Interviewer: The target is the bacterial PurS subunit of phosphoribosylformylglycinamidine synthase, and the starting design is a 68-residue minibinder.

Target: MTRYRLEIRVTPRPGLLDPEGNAIHHALDSLGYPGVEQVRVGKAIYLDLEADSEERARETADEMCRKLLANPVTEDYEIEVLGSPGGGGDAAGEAGPGAAPADAPGAGAGP

Starting design: GFSDKQLLRIGEEIKDLIIEYKAKKFPALKNVTKVEREVKIIDGERVLEMSFFVDGIKIMKNYIYINQ

A model of the two together, with the target as the first chain:
């Protein structure tokens, strides 16, 4: 098993419902920005997955998008594997979405 | 349309709204420690990009298209 870091880009399809875009549009109107016709919001979600291969990691991420991370009716998504910590020689650690830096001082620094 | 400076200003003014909105689905965003803002051109469109960090780790980006 290898840990893969992924970027999942989720974008509303043109002309369809974008509730976050609508909330921002309302805020801009309240702040006095005239003449805004539309606000659209895409997002990128960063997460780490354990998988036997990059292909397996993509399959798991695709399932998450279909079931949870994207609305299949109103949104498109794109999955990019950014890399594997094992390939870079990094110390094992969990660096997922929302994770705080866990390492105390001196990891790998002392003799 | 908005200039780069105006888009960056808009980003600062709406960042707490965005955090509050997204935290309903992604609770990790309640712990955001840094927000970076940048104006980019994506597919010929001017985009306000906002990156959200928790303790130095990027957890999410927004691509905000504002049409006038």

How does the binder sit?

Designer: Its third strand pairs with the target strand around R40 to Y46, while its first helix lies against target E20, A23, I24, L28 and Y33. All structures and binding changes here come from computation, not measurement.

Interviewer: The opening round is Y21S+K58A. Binder Y21 contacts target E20 and A23, and K58 contacts target R5 and Y46. Would discarding it mean missing a better binder?

Designer: No, predicted binding declines. S21 has no steady contact, A58 only grazes target A100, and the pose shifts. Shortening both side chains probably removes useful packing.

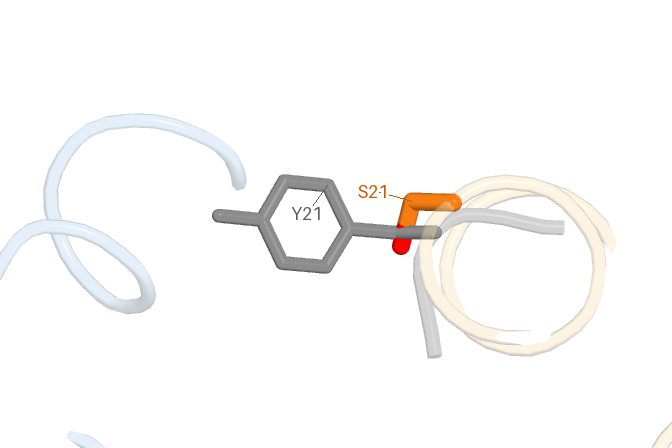
Y21S, with the old binder overlaid on the new pose, in the close-up colours of gray for old, orange for new and blue for target residues, none near enough to draw here. Here and below, any dashes link polar atoms that lie close in one sampled model; the text goes by what most predictions agree on, which may be fewer bonds.

Interviewer: Binder L17 rests on target I24, and Y21 on target E20 and A23. Is L17F+Y21K a stronger binder?

Designer: Yes, it's predicted to be stronger and becomes the baseline. F17 spans target A23, I24 and A27, K21 makes no lasting contact, and binder residues 25 to 27 meet target P101 and A102. The ring may suit that nonpolar patch, but neither substitution is isolated.

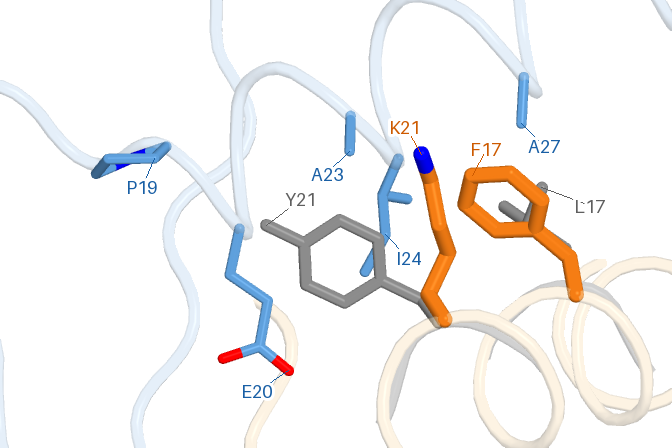
L17F+Y21K beside target E20, A23, I24 and A27.

Interviewer: Assume F17I+K22Y, replacing that ring and binder K22's salt bridge to target E20. Is binding predicted to drop?

Designer: No, it's predicted to stay level, so the baseline stands. I17 just brushes target A27, but Y22 lies against target E20 and K43, and binder I14 reaches target I24, perhaps compensating.

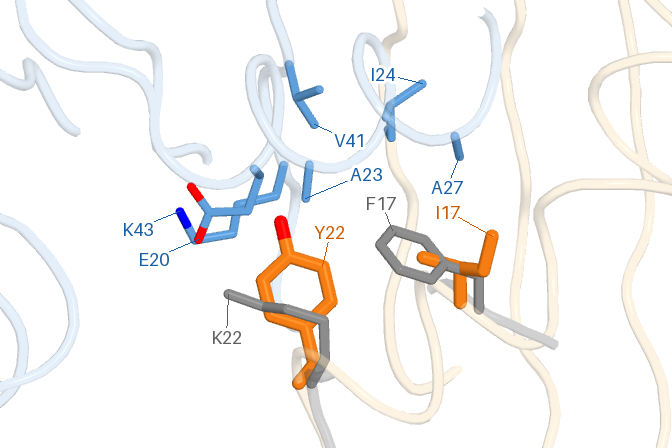
F17I+K22Y near target E20, I24, A27 and K43.

Interviewer: Binder I14 skims target I24, L28 and L31, and K22 pairs with target E20. Could I14W+K22R cost some grip?

Designer: Yes, the modelled grip loosens sharply. W14 meets target A27, and R22 keeps the bridge but nears positive target K43. Binder E13 loses target Y33 and F17 loses target I24, suggesting tryptophan crowds the helix interface.

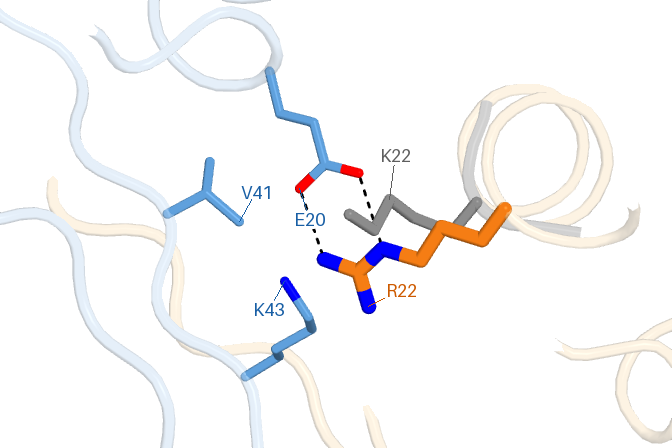
K22R with target E20, V41 and K43.

Interviewer: Binder L8 has no consistent target contact. Is L8I favourable?

Designer: It's predicted to be neutral and isn't kept. I8 also stays clear of the target, probably explaining the indifference.

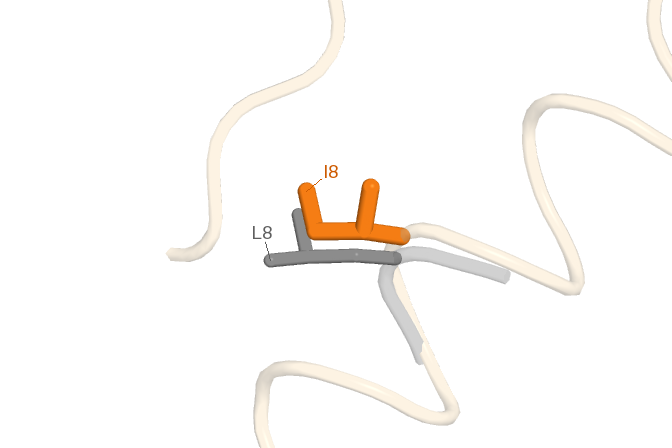
L8I, with no target residue near enough to draw.

Interviewer: Binder K25 hydrogen-bonds to the backbones of target L68 and A102, while Y65 pairs with and leans on target R40. Would K25L+Y65L bind weaker or stronger than the baseline?

Designer: Much weaker, by prediction, with no reliable placement. Leucine offers neither lysine's hydrogen-bonding tip nor a ring to lay against arginine, and either loss could matter.

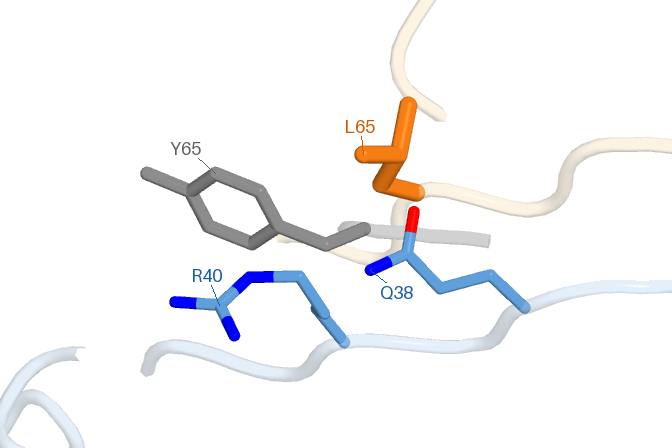
Y65L beside target Q38 and R40.

Interviewer: Binder K58 has a backbone hydrogen bond to target R5 and lies against target Y46. Would skipping K58I forfeit a better binder?

Designer: No, computed binding is about the same, so we leave it. I58 preserves both contacts, suggesting the charge is dispensable.

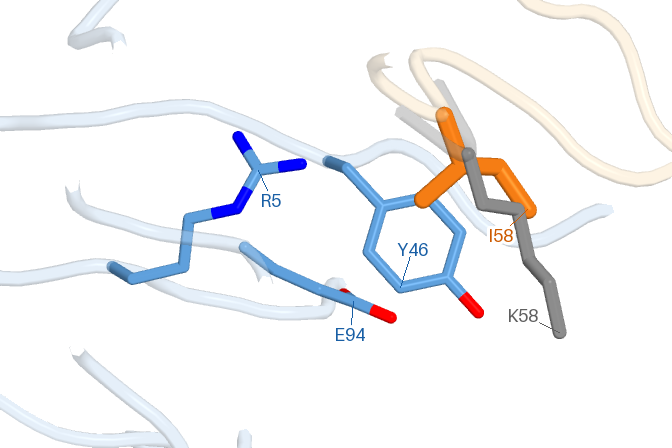
K58I with target R5, Y46 and E94.

Interviewer: K58Y+I64M changes that same lysine and binder I64, which lightly touches target I24, V39 and R40. Is it stronger?

Designer: No, it's predicted to be far weaker, and its position on the target is uncertain. Either substitution might disturb the strand pairing, but no contacts are dependable enough to say.

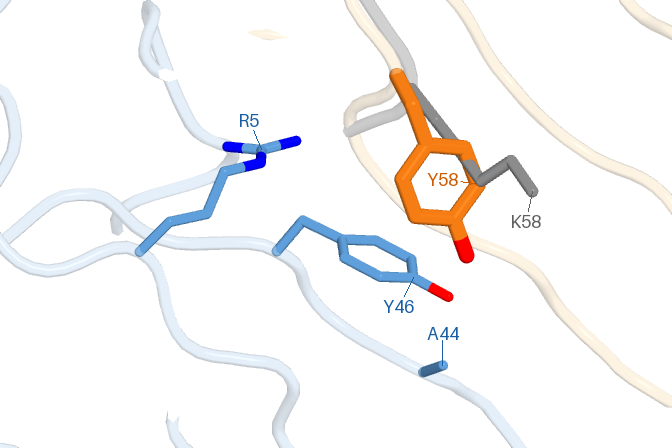
K58Y overlaid on the earlier pose, near target R5, A44 and Y46.

Interviewer: Suppose K58L alone, again beside target R5 and Y46. Is binding predicted to drop?

Designer: No, it's predicted to rise, giving a new baseline. L58 keeps both contacts, and binder I64 now settles against target I24. Leucine may fit the target's Y46 ring well, though its own contacts don't explain its advantage over isoleucine.

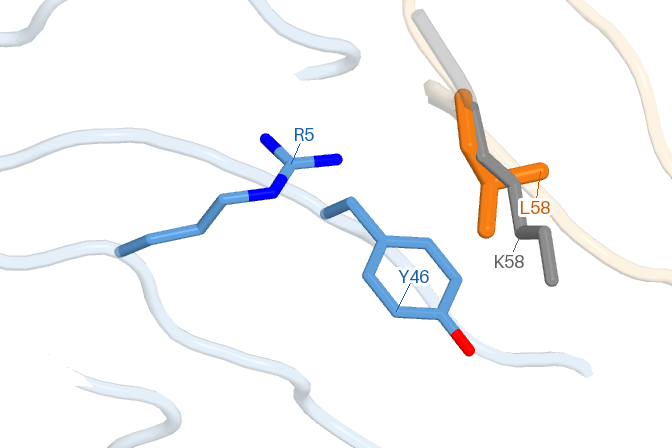
K58L with target R5 and Y46.

Interviewer: Binder I10 sits against target L28 and Y33, while K61 pairs with target A44 and rests on target Y46. Could I10F+K61Y loosen the grip?

Designer: Yes, greatly, in the prediction, and no trustworthy pose emerges. Rings may be too bulky at one or both of these already packed sites.

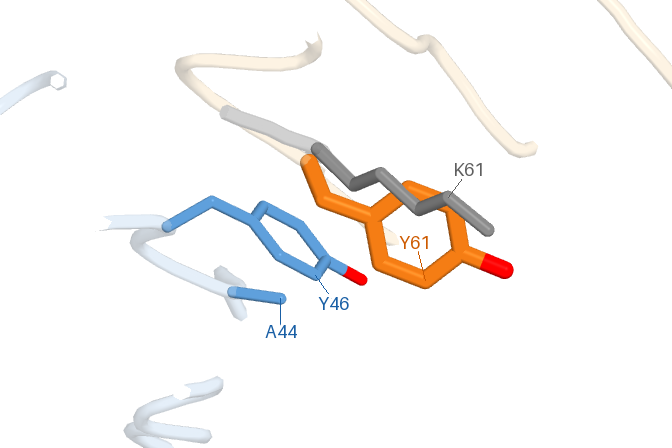
K61Y overlaid on the earlier pose, near target A44 and Y46.

Interviewer: Binder F2 covers target Y33 and V36, and I14 skims target I24, L28 and L31. Is F2I+I14K favourable?

Designer: No, it's predicted to be very unfavourable. I2 keeps only target Y33, and K14 grazes target L31. Binder E13 and F17 lose the same contacts as with W14, hinting that this nonpolar patch tolerates neither bulk nor charge, although F2I may contribute.

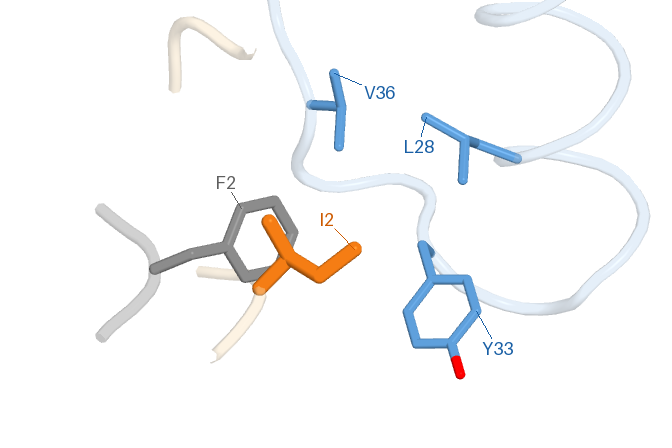
F2I with target L28, Y33 and V36.

Interviewer: Binder K25 contacts target L68, P101 and A102, while I59 pairs with target Y46 and touches target G98. Is K25N+I59F weaker or stronger?

Designer: Weaker, the prediction says. F59 retains those contacts, but N25 only brushes target P101. Asparagine is probably too short to reach the target's L68 backbone.

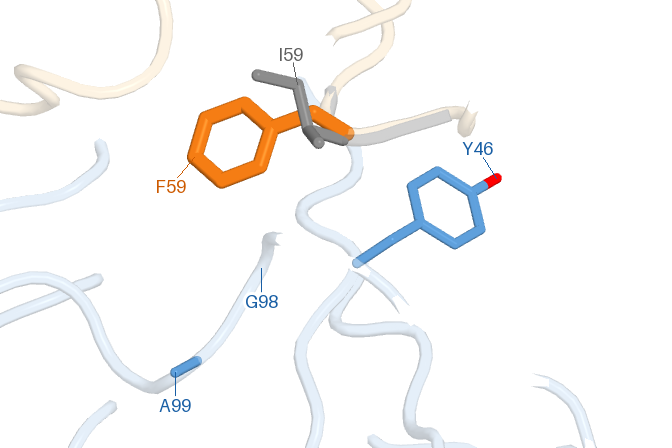
I59F with target Y46, G98 and A99.

Interviewer: Binder E13 hydrogen-bonds to and rests against target Y33. Would dropping E13L mean missing a better binder?

Designer: No, drop it; predicted binding falls. L13 still touches target Y33 but cannot hydrogen-bond with it. As a lone substitution, it suggests that polar contact is useful.

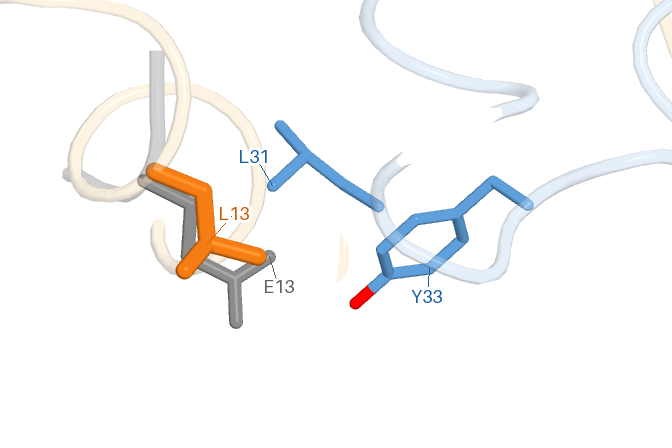
E13L with target L31 and Y33.

Interviewer: Binder I10 contacts target L28 and Y33, and F26 nestles among target K43, I45, L69, A99 and P101. Is I10M+F26A stronger?

Designer: No, it's computed to be much weaker. M10 keeps its partners, but A26 has no steady contact and the pose moves. The missing ring is the likelier cause, since alanine cannot fill that space.

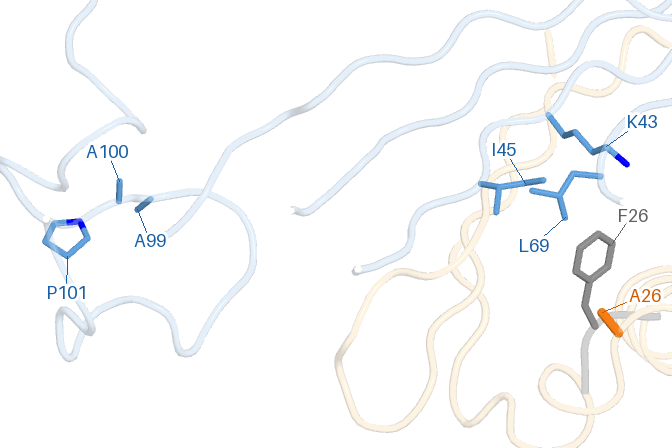
F26A with target K43, I45, L69 and P101.

Interviewer: Assume G1S+K22Q. Binder G1 has no stable contact, and K22 forms the salt bridge to target E20. Does predicted binding drop?

Designer: No, it rises in the prediction, and this becomes the baseline. S1 remains free, and Q22 only skims target E20 and K43. Removing a positive charge near target K43 might help, but the contacts don't settle it.

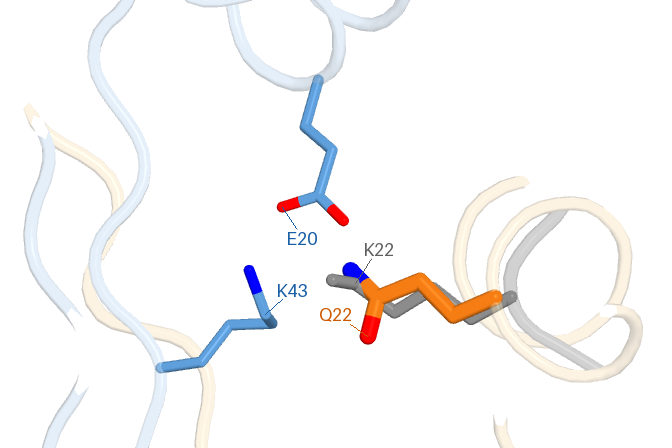
K22Q with target E20 and K43.

Interviewer: Binder P27 grazes target A100 and A102, and N62 sits against target V41. Could P27W+N62Q cost grip?

Designer: Yes, the modelled grip loosens. W27 finds no lasting partner, Q62 still touches target V41, and binder Q22 gains a hydrogen bond to target E20. That leaves the decline unexplained, though proline may help shape the binder.

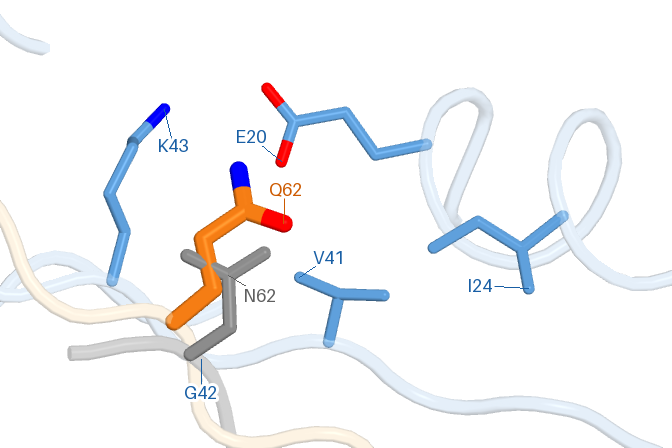
N62Q near target E20, I24, V41 and K43.

Interviewer: Binder K25 contacts target L68 and L69, and M60 brushes target A44, I45 and Y46. Is K25R+M60L favourable?

Designer: It's neutral by prediction, so the baseline stays. L60 rests on target I45. R25 forms salt bridges with target E20 and E75 and hydrogen-bonds to the target's L69 backbone, but repulsion from target K43 may offset that.

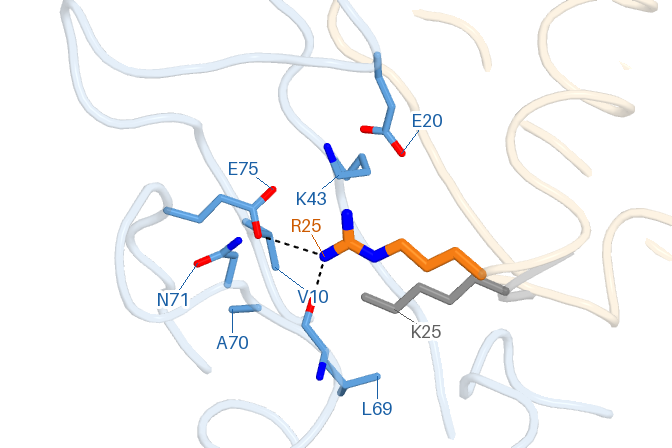
K25R with target E20, K43, L69 and E75.

Interviewer: Binder F17 spans target A23, I24 and A27, and I57 skims target R5 and P97. Would F17I+I57N bind weaker or stronger?

Designer: Probably neither; they're predicted to be roughly equal, and it isn't adopted. I17 grazes target A27 and N57 grazes target P97. Binder I14 again meets target I24, perhaps covering for the ring.

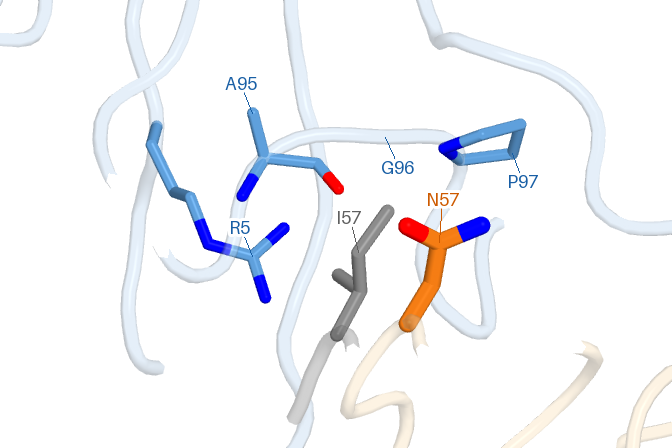
I57N near target R5, A95, G96 and P97.

Interviewer: Which design comes out best?

Designer: The one carrying G1S+L17F+Y21K+K22Q+K58L, with a confidently modelled interface and predicted binding far better than the start.

Final design: SFSDKQLLRIGEEIKDFIIEKQAKKFPALKNVTKVEREVKIIDGERVLEMSFFVDGILIMKNYIYINQ

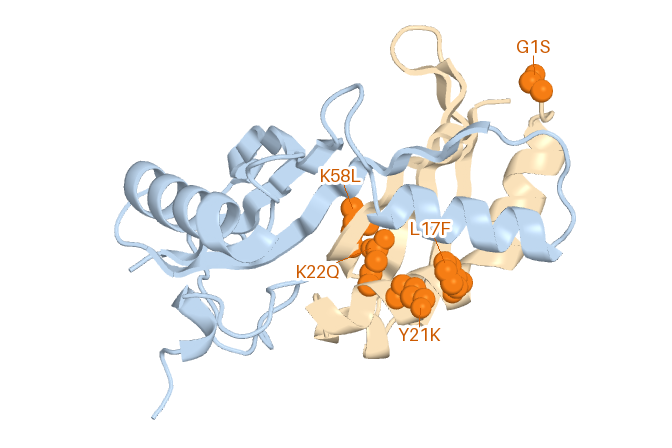
The final complex, with the target pale blue, the binder pale orange and side chains changed from the start as orange spheres.

Interviewer: What does this target want from a binder?

Designer: The predictions favor backbone pairing from binder positions 59 to 67 along the target strand, with leucine at 58 beside target Y46. They favor nonpolar binder residues F2, I10, I14, I18 and I66 over the target's helix and adjoining loop, phenylalanine or isoleucine at 17, and glutamate at 13 for target Y33. Binder position 26 appears to need a large nonpolar side chain and 25 a long hydrogen-bonding one, while 22 needs no salt bridge.

They discourage removing E13's hydrogen bond and, less certainly because these came in pairs, bulk or charge at binder position 14, shrinking F26, losing Y65's ring, or adding rings at 10, 58 or 61.